Client: My target is Immunity protein 50 from Paenibacillaceae: MCEMNPYLYGEIIPSTSIGEYRLGIKLNELLNGIDVEYTLKKSRSNTFTHVVDIEGMSFFFDFSTELLIQITVSSGYKGKYKGLIGIGSILIEYKDQISYQLDKEDNDCGLFLPNAPGMWIQTAKWGDDNAPIELISVNKIHKNW

The starting design is a 63-residue minibinder: PSENTKKRVKMARKILKLAEEGDPNVSAVVEYDEKTGIVTLKYGIKGRKNPYILKVKKADLEQ

This is the structural model for those sequences.
Amino acid sequence: MCEMNPYLYGEIIPSTSIGEYRLGIKLNELLNGIDVEYTLKKSRSNTFTHVVDIEGMSFFFDFSTELLIQITVSSGYKGKYKGLIGIGSILIEYKDQISYQLDKEDNDCGLFLPNAPGMWIQTAKWGDDNAPIELISVNKIHKNW
Amino acid sequence: PSENTKKRVKMARKILKLAEEGDPNVSAVVEYDEKTGIVTLKYGIKGRKNPYILKVKKADLEQ
């Protein structure tokens, strides 16, 4: 019988949320809502202060505001963007439904959706839309951190 | 190793070096999974839009 973790099935909503986890919440708000084992690690730099991890998901908190600024899903996550793409999807198969392009500011490592800002995609072969999606991140649209 | 692997290893070494040197513009959390031999870097660079996650084999870093 498969282990069922309902949090793995939440919808991916650019710039806003993944499942029940909304960008802009505080660390304590996130931790109070998690009912599975998590790890919490502190960063020593000036970009983000904390990373919380549960299986399939990572949560990044801003250095200055300590608000949730990015959620990243990875292997094991089942939820999708618009019911179309998720972890393991091959973007080129959806080229007629989803507009995407290389993120030139990331040395062509990831892809973004110009019509759905606030979501970044990394495939198993950096910048390759014919490789399976490995990571999907949602974050707030802004010029700088 | 593939060109993608070479790119990932090169970036991983750069981030680890900057973080070890205490560069104020780099955030890094480094994790190692002994079962798989995979190092995961969760890092941010000041001025960039988002944190990044990068996975590489430890053996490839030690080449």

How does it sit?

Consultant: All structures and outcomes here are computed predictions, not laboratory measurements. On the binder's first helix, K7, R8 and M11 gather around target W126. On its first strand, S27 hydrogen-bonds to the target loop around S45 and T47. Binder K42 pairs with target D53, while binder P51 and I53 cover a largely hydrophobic patch around target F60.

Client: The first round is R8->F + K49->D. True or false: it makes a weaker binder.

Consultant: True, predicted binding is far weaker. Helix residue R8 lies against target W126, hydrogen-bonds to the backbone of T123 and A124, and forms a salt bridge with E134. Phenylalanine cannot supply those polar bonds. Binder loop residue K49 only grazes the target, so losing R8 is the likelier cause, but the substitutions are not separated and the variant has no reliable placement. The starting design remains the reference, our best so far.

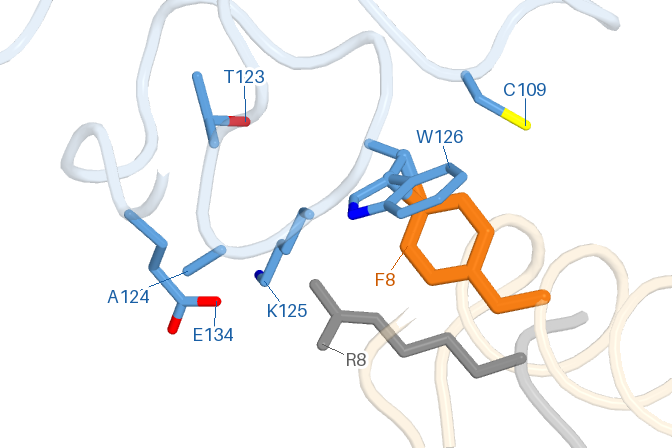
R8->F near target T123, A124, W126 and E134, with the old side chain gray, the new one orange and target residues blue. Dashes in these pictures mark polar contacts in a single prediction; some don't hold up in repeat predictions, and the text doesn't count them.

Client: Does V29->D + I53->A make the association less stable?

Consultant: Yes, much less stable in the prediction, with no trustworthy bound arrangement. On the binder's strands, V29 rests against target K41, and I53 against target F60, T72 and L135. Alanine probably leaves that patch underfilled, while aspartate puts a charge where a nonpolar group sat. Either or both could be responsible.

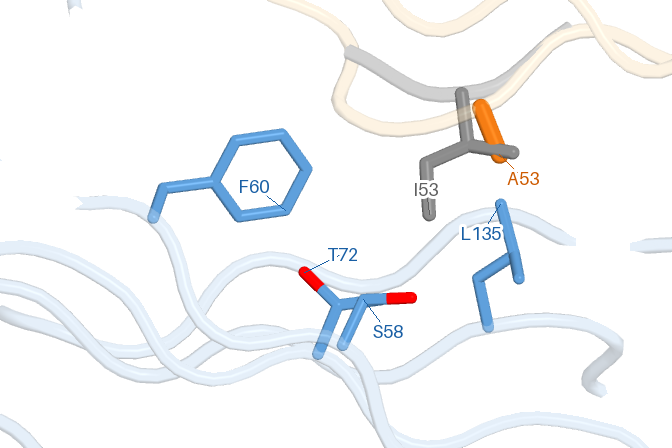
I53->A, overlaid on the earlier design's pose, with target S58, F60, T72 and L135.

Client: Does K7->I + I45->T improve recognition of the target?

Consultant: No, predicted recognition worsens. Helix position 7 meets target W126 with either side chain, and position 45, on the second strand, still only brushes target T47. The contacts do not explain the decline.

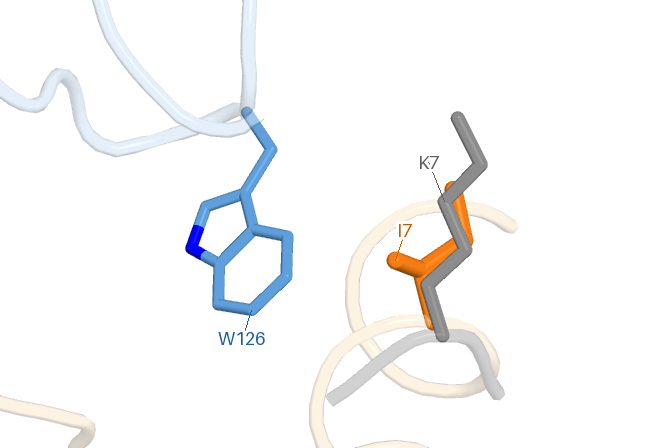
K7->I beside target W126.

Client: True or false: E20->I + L41->I weakens binding.

Consultant: False, binding is predicted to strengthen, and this becomes the reference. Neither binder position, 20 in the first helix or 41 in the second strand, keeps steady contact with the target before or after. An effect on the binder's own fold is possible, but neither substitution can be credited alone.

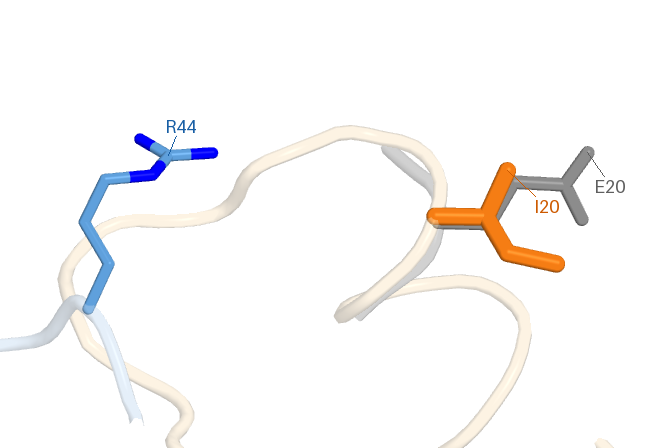
E20->I with target R44.

Client: Does V29->I make the association less stable?

Consultant: No, computed stability is about the same. The larger side chain keeps target K41 and also reaches target S43, F48 and V51, while binder Y52 loses its hydrogen bond to target D106. The added packing brings no clear gain, so valine stays.

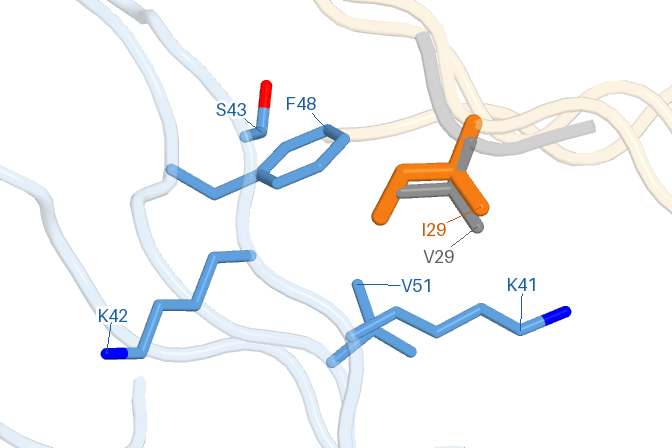
V29->I among target K41, S43, F48 and V51.

Client: Does R48->N improve recognition?

Consultant: No, modelled recognition worsens. This binder loop position bonds through its backbone to target W145 either way. Elsewhere, binder V26 and S27 gain hydrogen bonds to the target, while P24 and Y52 lose theirs to the target's N46 backbone and D106. Removing a positive charge near acidic D106 may matter, though that is an inference.

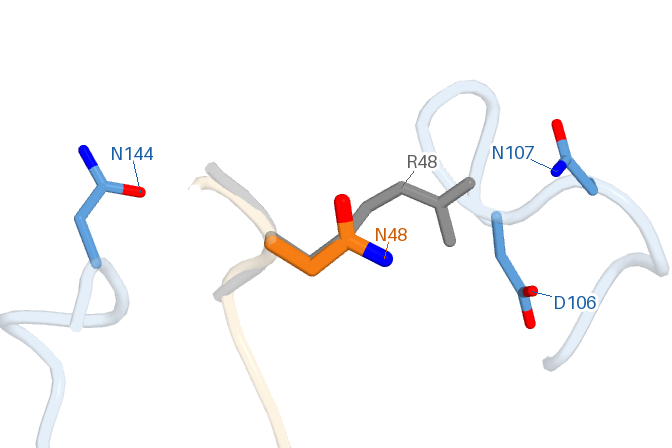
R48->N near target D106, N107 and N144.

Client: True or false: N50->Q makes a weaker binder.

Consultant: False, it makes a stronger one in the prediction. Asparagine in this binder loop only skims the surface, whereas glutamine lies against target W120 and hydrogen-bonds to target N139. The extra methylene plausibly gives the same amide the reach it needs. Q50 joins the reference.

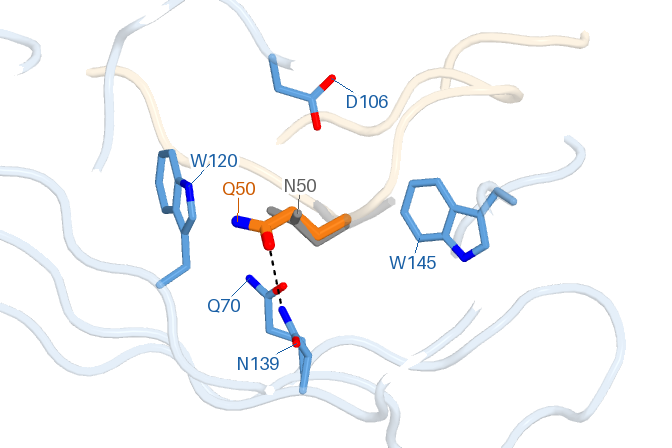
N50->Q with target D106, W120 and N139.

Client: Does K42->E destabilize the association?

Consultant: Yes, it is predicted to be far less stable, and the binder cannot be placed with confidence. Binder K42, on the second strand, forms a salt bridge with target D53 and leans on target F60. Glutamate would face D53 with a like charge, probably turning attraction into repulsion.

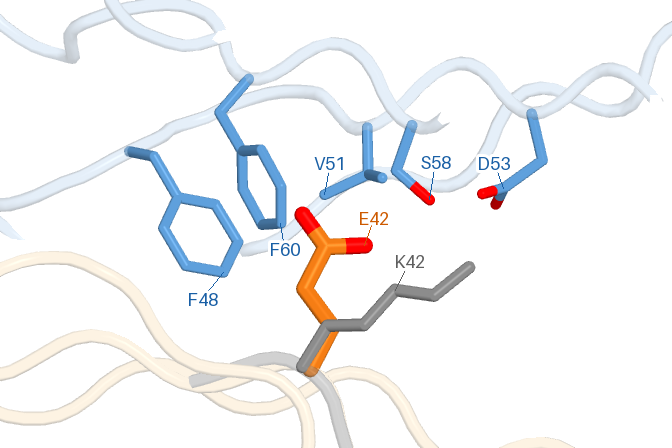
Binder K42->E, overlaid on the earlier design's pose, with target D53, S58 and F60.

Client: Does K42->E + K49->Q improve recognition?

Consultant: No, predicted recognition is far worse, again without a dependable placement. In the current reference, binder K49 forms a salt bridge with target D103, which neutral glutamine cannot do. Since K42->E alone already causes a large loss, this says little about position 49. Both lysines stay.

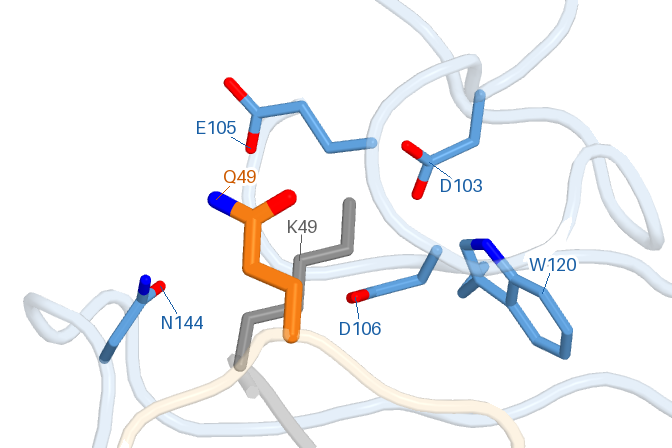
K49->Q, overlaid on the earlier design's pose, with target D103, E105 and D106.

Client: True or false: P51->F weakens binding.

Consultant: False, computed binding strengthens. Like proline, phenylalanine in this binder loop contacts target F48, F60, I69, Q70 and W145 and bonds through its backbone to Q70, but it also reaches T47. The ring probably fills this aromatic-rich site better. Other contacts shift too: binder Q50 trades target N139 for D106, and binder E31 loses a salt bridge with target K41. F51 is carried forward.

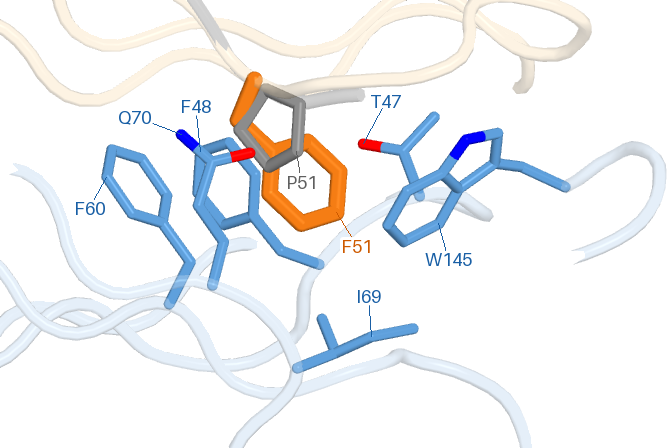
P51->F among target T47, F48, F60, I69, Q70 and W145.

Client: Does S27->T make the association less stable?

Consultant: No, predicted stability hardly changes. Binder S27 hydrogen-bonds to target S43, S45 and T47 and to the backbone of T47 and F48. Threonine retains a hydroxyl and the bonds to S45 and T47, and its added packing against that loop may offset the bonds it loses. The reference keeps serine.

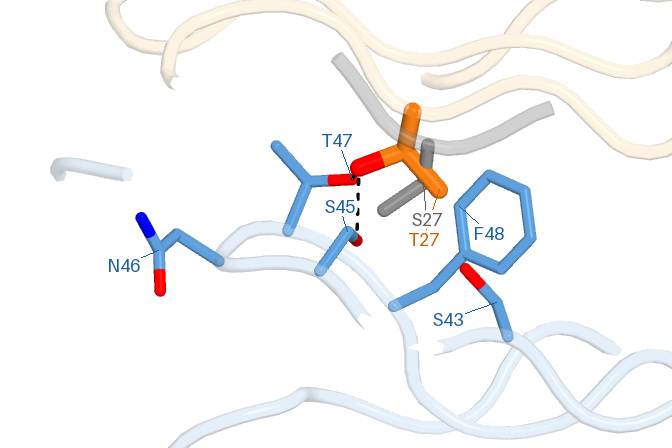
S27->T beside target S43, S45, T47 and F48.

Client: Does M11->E improve recognition?

Consultant: No, modelled recognition is essentially unaffected. In the reference, this helix methionine makes only glancing contact with target N107 and W126. Glutamate settles against W126, and binder G47 gains a backbone bond to target W145, but without enough benefit to adopt the substitution.

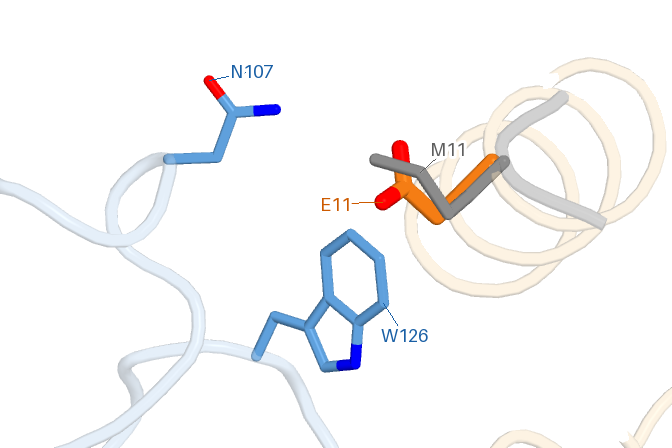
M11->E near target N107 and W126.

Client: True or false: S27->Q makes a weaker binder.

Consultant: True, it is expected to bind more weakly. Glutamine still bonds to the target backbone at T47 and F48, but gives up the bonds to S43, S45 and the T47 side chain. Binder P24 also loses its bonds to target N46. Since threonine is tolerated, this loop seems to prefer a short hydroxyl side chain to a long amide.

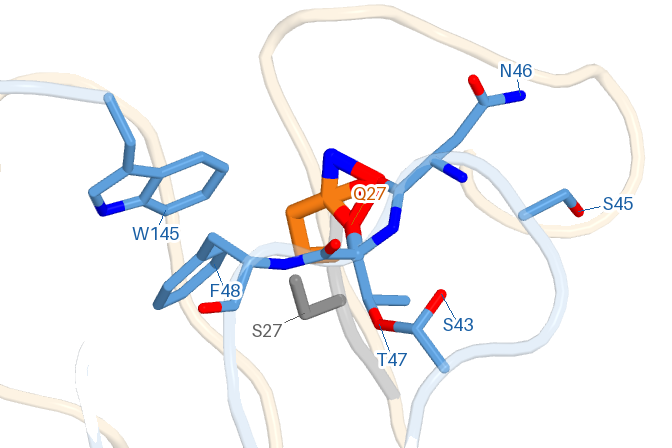
S27->Q beside target S43, S45, N46, T47 and F48.

Client: Does E31->W destabilize the association?

Consultant: No, computed stability stays about level. E31, on the binder's first strand, rests on target K41 but sits close to the like charge of target D53. Tryptophan removes that charge yet scarcely reaches K41, while binder K42 gains a hydrogen bond to target S58. These effects may cancel, and E31 stays.

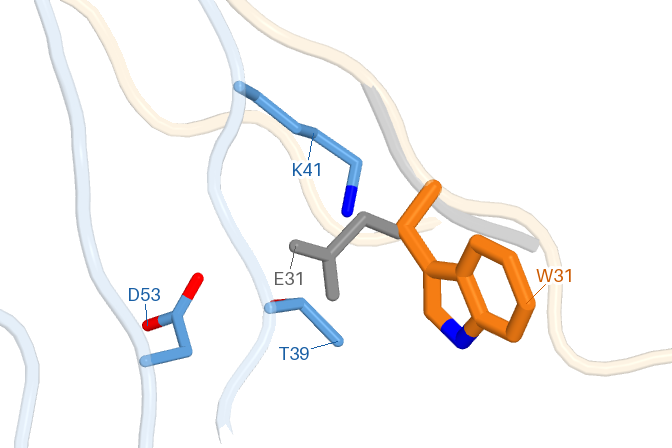
E31->W near target T39, K41 and D53.

Client: Does V29->I improve recognition now that Q50 and F51 are present?

Consultant: No, predicted recognition is again about the same. Isoleucine extends from target K41 to target K42, F48 and V51. Binder E31 regains its salt bridge, while binder I53 loses touch with target L135. Extra bulk here pays off in neither background.

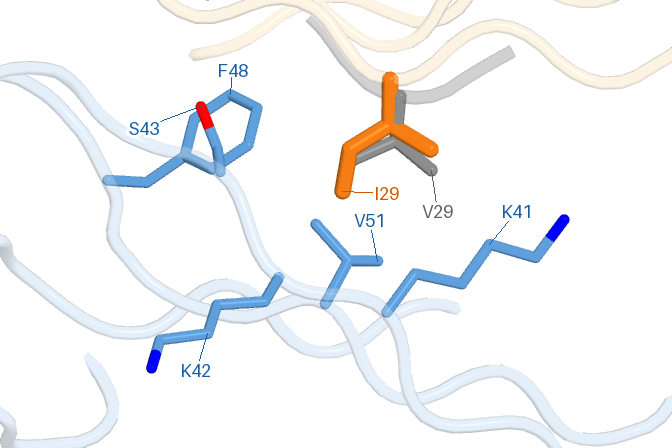
V29->I among target K41, K42, F48 and V51.

Client: True or false: P24->K + F51->Y weakens binding.

Consultant: False, predicted binding barely shifts. Lysine at binder loop position 24 preserves the backbone-to-backbone bond with target N46, which needs no particular side chain. Tyrosine keeps the phenylalanine's packing and adds a hydrogen bond to the backbone of target T47. The pair is tolerated but not adopted.

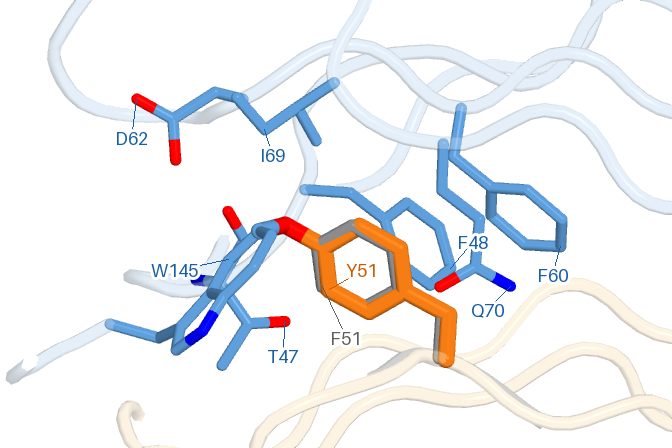
F51->Y among target T47, F48, F60, I69, Q70 and W145.

Client: Does K49->A make the association less stable?

Consultant: No, modelled stability is much the same. Binder K49 now pairs with target E105. Alanine loses that salt bridge but keeps the backbone bond to target N139, and binder Y52 lets go of its bond to target D106. The lysine's partner varies between references, which suggests a loose, dispensable pairing.

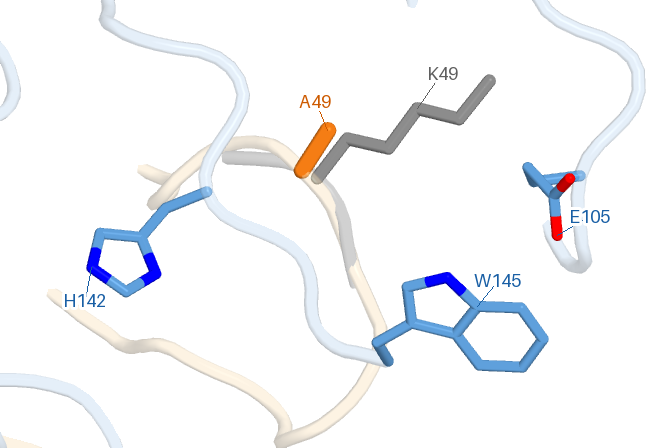
K49->A near target E105, H142 and W145.

Client: Which design comes out best overall?

Consultant: The one carrying E20->I + L41->I + N50->Q + P51->F, with a confidently modelled interface and far better predicted binding than the start: PSENTKKRVKMARKILKLAIEGDPNVSAVVEYDEKTGIVTIKYGIKGRKQFYILKVKKADLEQ

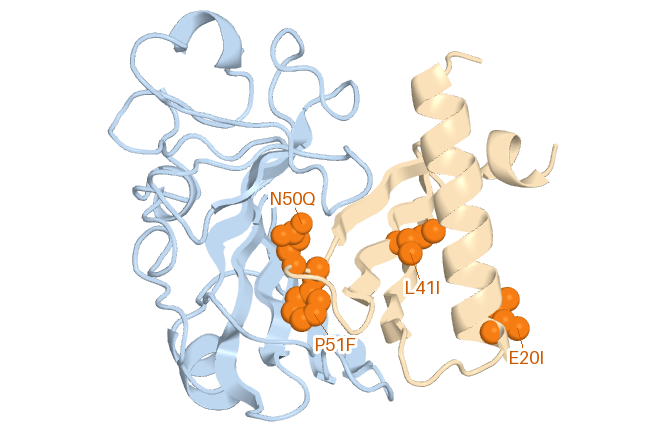
The final complex, with the target pale blue, the binder pale orange and side chains that differ from the start as orange spheres.

Client: So what does this target want from a binder?

Consultant: The predictions favor an aromatic ring at binder position 51, against target F48, F60 and W145, and glutamine at 50, long enough to reach target W120. They also favor a positive charge at binder 42 facing target D53, a small hydroxyl side chain at 27 for the target's S45 loop, and arginine at 48, which pairs with target D106 in the final design. Binder K7 and R8 on target W126, and hydrophobic I53 on target F60, look worth keeping, though that evidence comes from paired substitutions.

They disfavor an acid at binder 42, a long amide at 27 and asparagine at 48. Binder positions 11, 31 and 49 appear more forgiving, and isoleucine at 29 shows that extra contacts need not improve predicted binding.